An antibody Fv against a bacterial Cro/CI family transcriptional regulator

The target was a bacterial transcriptional regulator of the Cro/CI family: MSRAKRAEAKADPADVAIGARIRLFRKARGLSQQALAEVCGVTFQQIQKYERGANRVSGSMMGRIAKAVDRKIAELHGEIAGDPDDQSSLAKLLELAKSQDVQDTLLIMGELSPRDQKVVLAVARTLRDAS

The starting antibody, numbered sequentially along each chain: VH: DVQLQESGPSLVKPSQTLSLTCSVTGDSVTSDYWSWIRKFPGNRLEYMGFVFHNGNTFYNPSLKSRISITRDTSKNQYYLDLNSVTTEDTATYYCANTLLEYWGQGTLVTVSA VL: DIVLTQSPATLSVTPGNSVSLSCRASQSVDDELHWYQQKSHESPRLLIKYATESISGIPSRFSGSGSGTDFTLSINSVETEDFGMYFCQQQYNNSYTFGGGTKLEIK

The predicted pose of the binder on its target:
Amino acid sequence: MSRAKRAEAKADPADVAIGARIRLFRKARGLSQQALAEVCGVTFQQIQKYERGANRVSGSMMGRIAKAVDRKIAELHGEIAGDPDDQSSLAKLLELAKSQDVQDTLLIMGELSPRDQKVVLAVARTLRDAS
Amino acid sequence: DVQLQESGPSLVKPSQTLSLTCSVTGDSVTSDYWSWIRKFPGNRLEYMGFVFHNGNTFYNPSLKSRISITRDTSKNQYYLDLNSVTTEDTATYYCANTLLEYWGQGTLVTVSA
Amino acid sequence: DIVLTQSPATLSVTPGNSVSLSCRASQSVDDELHWYQQKSHESPRLLIKYATESISGIPSRFSGSGSGTDFTLSINSVETEDFGMYFCQQQYNNSYTFGGGTKLEIK
């Protein structure tokens, strides 16, 4: 089976995930695939293949794409914006939750059983939807 | 809150250059991508182009030989220049961010001898 | 280049009824299609992005469906403030083409 045929039939899941993030971030900026291609110095068809995960994105191309969509390379790999350490995701959540009541809710939620967590979430959703 | 305001002449003579300014408040002109759109008599909309956060531009191919979009980061403004206008360029011109979430109020420009 | 054909050109509806507006692309634009409303003397307003994605602040009676070449904007239980022009726009290439519009008017 040819190399092109194998790539079209079964794309690497990591490349598919990176491609999906490229597509998400490009769309968030209102860029066409053609506009992204022009900024990155590749063809329109190449951007389409990157976004589907049909072609692997090289490290240097990852940098160009990230800059074009105003994101960090780590975000294309699936990391939440900020420090690439695992703690950056938690730090960001705590930063967004500056209310003491929100902070306390998060801490208490973490101590609950999975069943009780679902109960608290259901109540929160009801209150949000009633407002 | 982001606000956009078009300014410039309401009347331009054929063969001249149409020049418009968009003033951006509530956001930096370097933090988004900024577009020009026009609406012709008869309710037809045309996307004209945009300026990228690094100053690069992308234009509708139908206008590429006549259009220039630039920006001035110190004034928080971006600009449209459309060369060699004809009466067919009479339209209401809007500035907007590229995802078209925020629009100016629009300014009518008439091209007439 | 990509042509977007909107139909019908004019749609008359009694408030409270539901309607569907069609946008057909001359070639596939994947999900790179947006819907806008423009009322008299106002600037256009984004209603739906990327065929189906809702916009914060837009009433839930507006929804989008479709992909490829055939797209639909649905308005469930039309209200009097909904009358005006509706446009689709493709973001697949750098022409960013708009459709010709559908006028929604009171019956």

All structures and binding effects described here were computed predictions, not laboratory measurements.

The first design changed the light chain: E to D at position 32, Y to F at 92 and N to P at 94. It ranked far worse than the start and could not be placed reliably on the target. Originally, light E32 formed salt bridges with target R23 and R26, light Y92 hydrogen-bonded to target Q48, and light N94 to target S32, Q34 and E38. A shorter acid, a missing hydroxyl and a proline could each have disrupted these bonds.

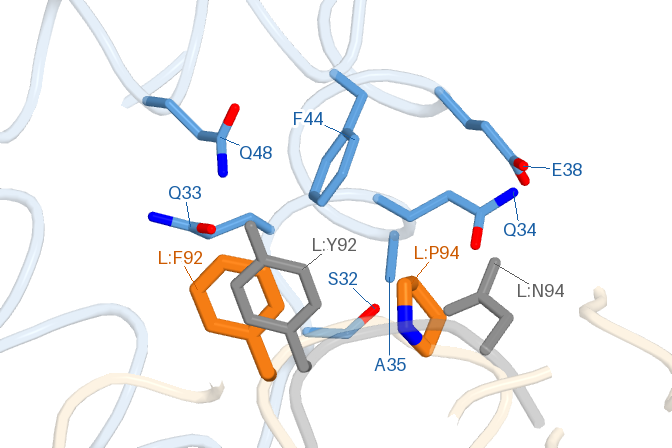
Light N94P and Y92F near target S32, Q34, E38, F44 and Q48, with old side chains gray, new ones orange and target residues blue. Only one of the repeated predictions is pictured each time, with dashes for its possible hydrogen bonds; the text goes by what most predictions agree on, which may be fewer bonds.

Next came heavy Y to D at position 33 and T to S at 98, with light Q to H at 91 and N to E at 94. This ranked worse. Heavy D33 gained a salt bridge to target R29 but gave up the tyrosine's packing. Light E94 rested against target F44 without the asparagine's hydrogen bonds, and light Y92 lost target F44 and Q48. The new charge pairing apparently did not cover the losses.

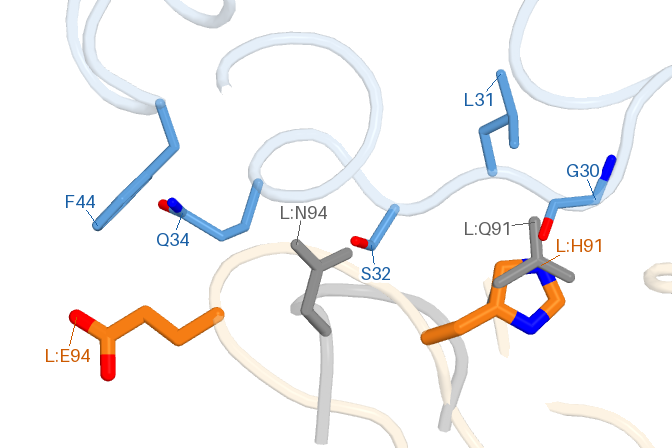
Light N94E and Q91H with target G30, L31, S32, Q34 and F44.

Heavy F to L at position 52, with light E to M at 32, also ranked worse. Its placement was uncertain, but methionine could not have kept the salt bridges, and leucine offered target L31 and V39 less surface than the ring had.

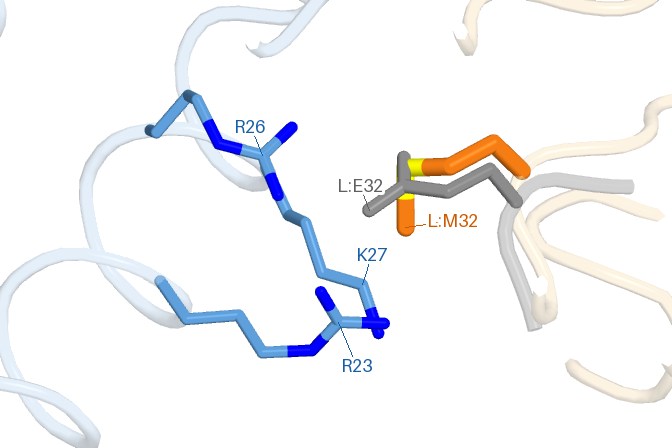
Light E32M beside target R23, R26 and K27.

Light Y to K at position 50 and E to Q at 53 ranked far worse, with no dependable binding geometry. Light Y50 had lain against target K27 and hydrogen-bonded to its backbone. Both substitutions made the loop more positive, which probably suited that basic patch poorly.

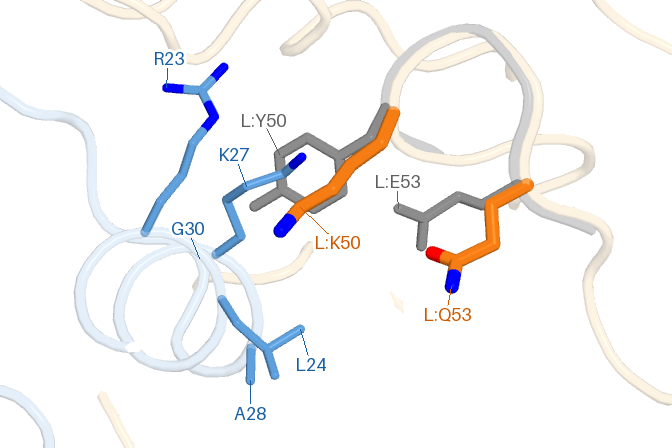
Light Y50K and E53Q near target R23, K27 and A28.

With heavy Y to E at position 33, heavy F to W at 58 and light N to H at 93, the ranking was again far worse. Heavy Y33 had covered target R29 and L31, and heavy F58 had covered target A35, E38 and V39. No clear arrangement emerged to show which substitution mattered.

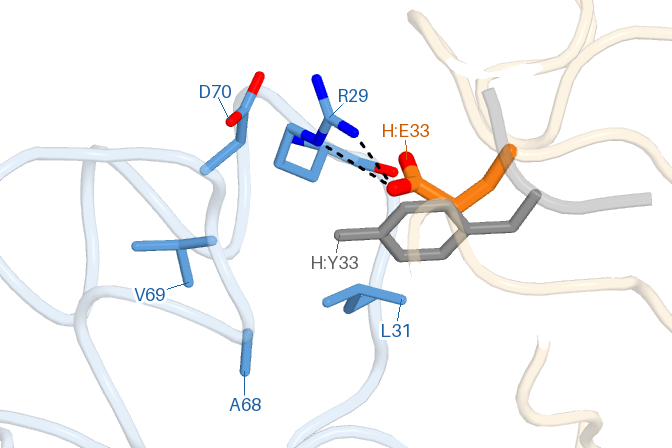
Heavy Y33E near target R29, L31 and A68.

We then come to light E to D at position 32, Y to G at 50 and Y to V at 96, which ranked worse. The complex was left uncertain. Removing both tyrosines presumably cost their hydrogen bonds to the target backbone, at K27 for light Y50 and at G30 and S32 for light Y96.

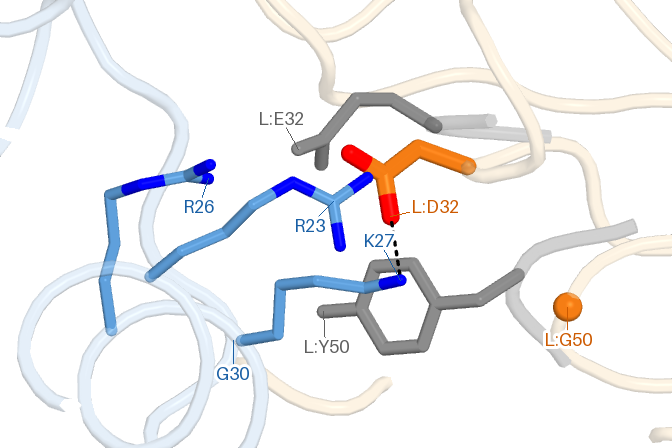
Light E32D and Y50G with target R23, R26, K27 and G30.

Heavy F to L at position 58 and L to A at 99 were combined with light E to Y at 32 and Y to W at 96. The design ranked far worse and found no convincing fit. Plausible causes included losing the acid facing the target's arginines and the ring over target A35 and V39.

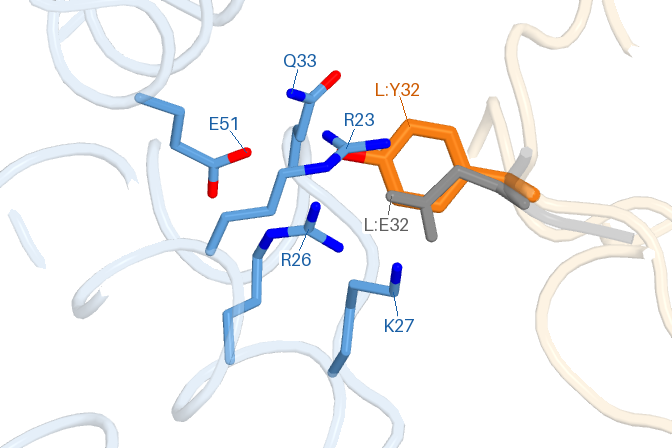
Light E32Y near target R23, R26 and K27.

Three heavy substitutions followed: H to N at position 53, N to K at 56 and T to G at 98. This ranked better and became the working design. Heavy positions 53 and 98 lost their contacts with target K67 and G30, while heavy K56 only brushed target E38 and V39. However, the antibody shifted, giving heavy D32 a salt bridge to target R29 and heavy Y33 hydrogen bonds to the target backbone at G30 and S32. The gain may have come from this repositioning.

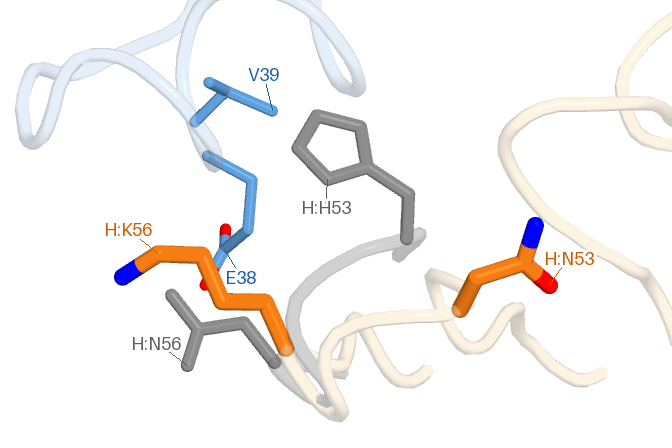
Heavy H53N and N56K with target E38 and V39.

On that background came heavy D to N at position 32, Y to N at 33, F to H at 52 and N to L at 54. These ranked better and were carried forward. The antibody moved again, and the new salt bridge disappeared, but heavy S31 and N33 hydrogen-bonded to target R29. Heavy H52 kept the packing on target L31 and V39 and added a hydrogen bond to the backbone of target A68, while heavy L54 settled against target K67. A ring able both to pack and to hydrogen-bond seemed well suited, although its contribution was not isolated.

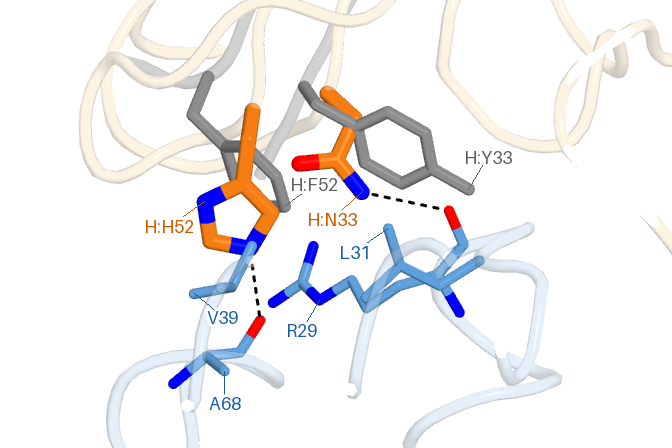
Heavy F52H and Y33N among target R29, L31, V39 and A68.

Heavy L to V at position 54, with light E to D at 32, Y to F at 50 and E to L at 53, ranked far worse than the working design. Heavy V54 still touched target K67. But light D32 lost both arginine salt bridges, light F50 lost the hydrogen bond to target K27, and light L53 lost a salt bridge the glutamate had by then formed with that lysine. Packing alone seemed insufficient here.

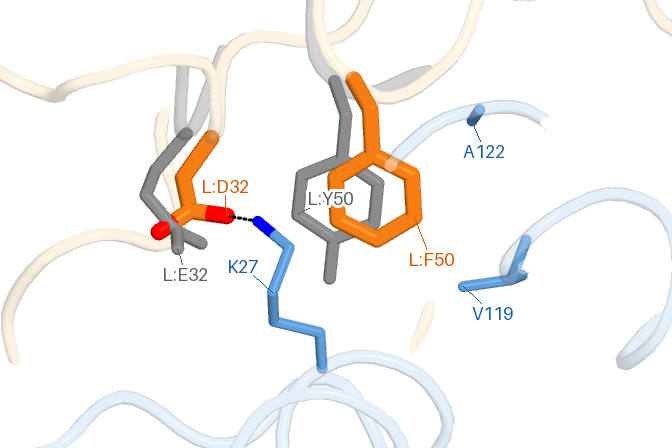
Light Y50F and E32D with target K27, V119 and A122.

Light I to M at position 55 and Q to L at 91 ranked better, and both joined the working design. Light position 55 made no lasting contact before or after. Light L91 stayed against target G30 but gave up the glutamine's hydrogen bonds to the target backbone at G30 and L31. The contacts did not explain this gain.

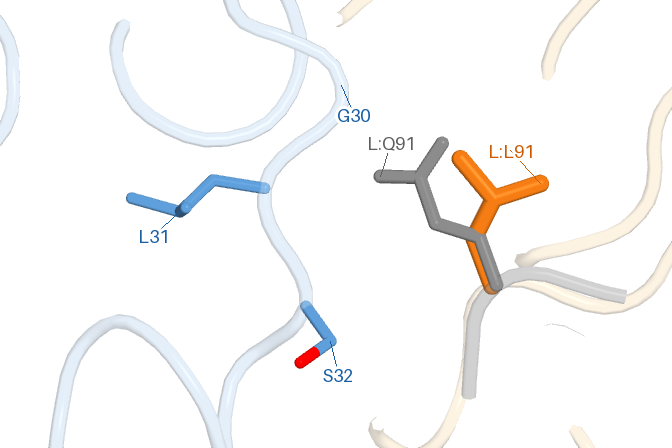
Light Q91L beside target G30, L31 and S32.

The next design took heavy N to P at position 33, N to F at 53 and F to H at 58, plus light E to R at 32. It ranked far worse, with its position unresolved. Arginine probably faced repulsion from target R23 and R26, and phenylalanine's side chain could not supply the hydrogen bond that heavy N53 now made to the backbone of target K67.

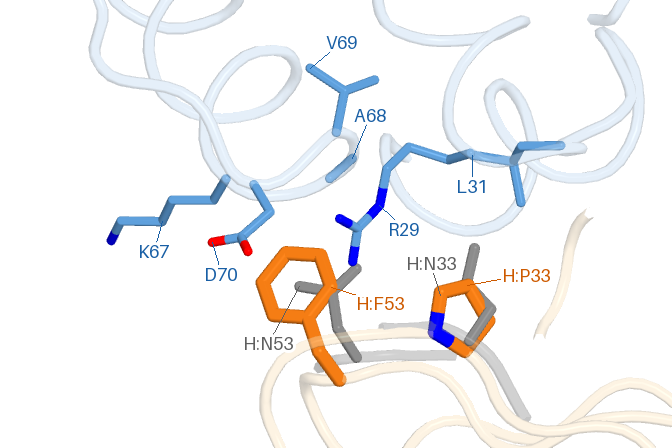
Heavy N53F and N33P near target R29, L31, K67 and A68.

Heavy K to R at position 56 and light N to D at 94 ranked worse. Heavy R56 gained a salt bridge to target E38, but light D94 replaced a hydrogen bond to that same glutamate with a nearby negative charge. Light Y92 also lost its bond to target Q48. These costs likely outweighed the added bridge.

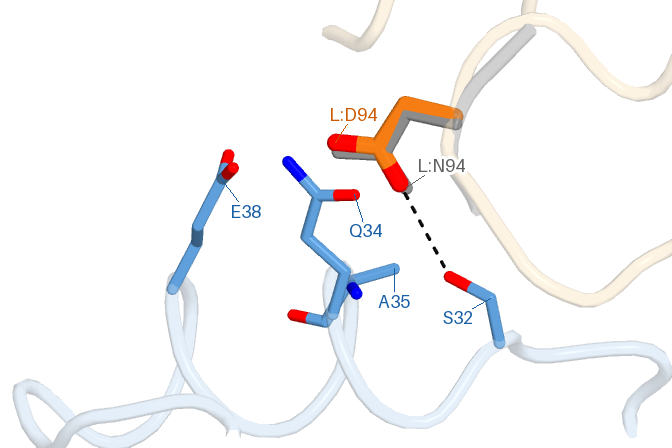
Light N94D with target S32, Q34, A35 and E38.

For light Y to N at position 50 and N to Y at 93, the ranking was far worse. Light N50 only grazed target K27. Light Y93 reached target F44, while light Y92 lost both F44 and Q48, and light N94 lost its bond to target S32. The added ring may have displaced its neighbor.

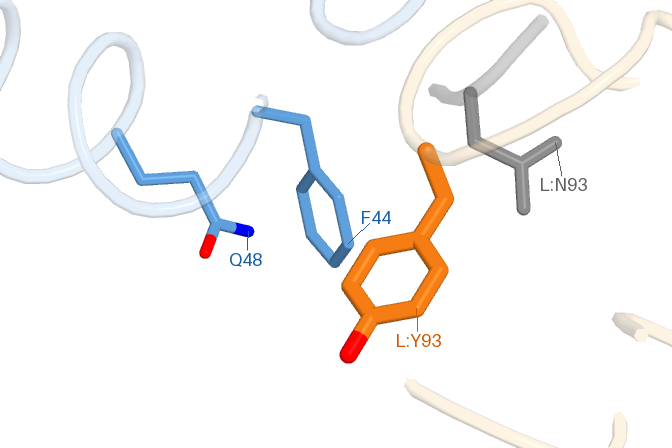
Light N93Y near target F44 and Q48.

Heavy N to T at position 33 and H to V at 52, with light N to F at 94, ranked far worse. Heavy T33 hydrogen-bonded to the backbone of target R29, but heavy V52 lost target A68 and scarcely reached L31 and V39. Light F94 retained only target Q34, suggesting that a hydrophobic ring could not replace the amide.

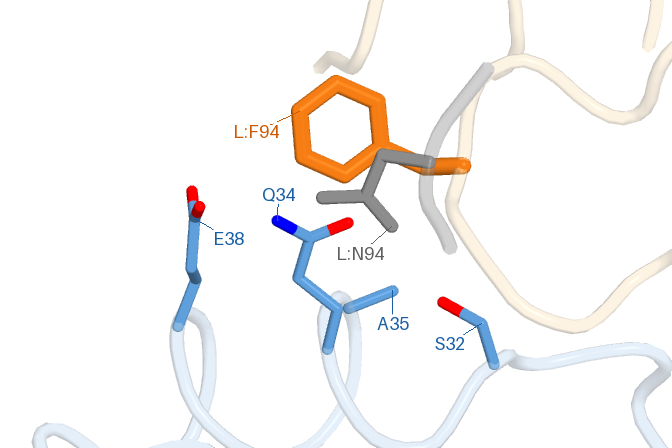
Light N94F beside target S32, Q34, A35 and E38.

The best design overall was therefore the one completed by light M55 and L91. It ranked far better than the start and had a confidently predicted interface: VH: DVQLQESGPSLVKPSQTLSLTCSVTGDSVTSNNWSWIRKFPGNRLEYMGFVHNLGKTFYNPSLKSRISITRDTSKNQYYLDLNSVTTEDTATYYCANGLLEYWGQGTLVTVSA VL: DIVLTQSPATLSVTPGNSVSLSCRASQSVDDELHWYQQKSHESPRLLIKYATESMSGIPSRFSGSGSGTDFTLSINSVETEDFGMYFCQQLYNNSYTFGGGTKLEIK

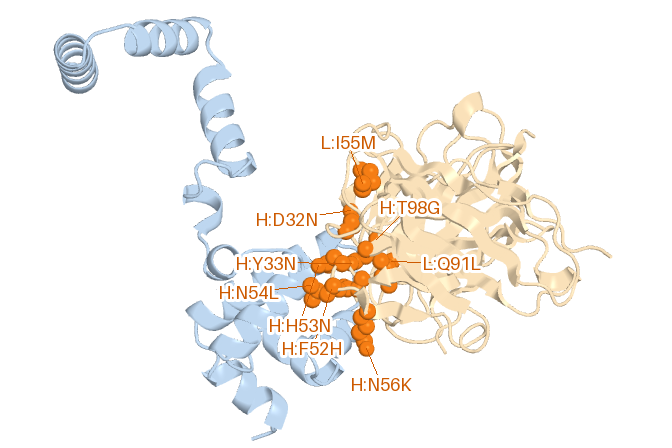
The final complex, with the target pale blue, the binder pale orange and side chains differing from the start as orange spheres.

So what did this target want? Substitutions always came in groups, so these lessons are inferences. Against the basic patch of target R23, R26 and K27, the predictions favored acidic light D31 and E32, with the glutamate's full reach, and light Y50 with its ring and hydroxyl. Around target S32, Q34 and E38, they favored a neutral amide at light 94, flanked by tyrosines at light 96 for target S32 and light 92 for target F44 and Q48.

Over target L31, A35, V39 and A68, they favored rings at heavy 50, 52 and 58, with histidine at 52 also bonding to the target backbone. Heavy S31 at target R29, N53 and L54 at K67, K56 at E38 and V39, and light L91 at G30 completed the modelled interface. The predictions argued against removing acids or adding positive charge opposite the basic patch, putting an acid at light 94, and trading the contacting rings for smaller aliphatic side chains.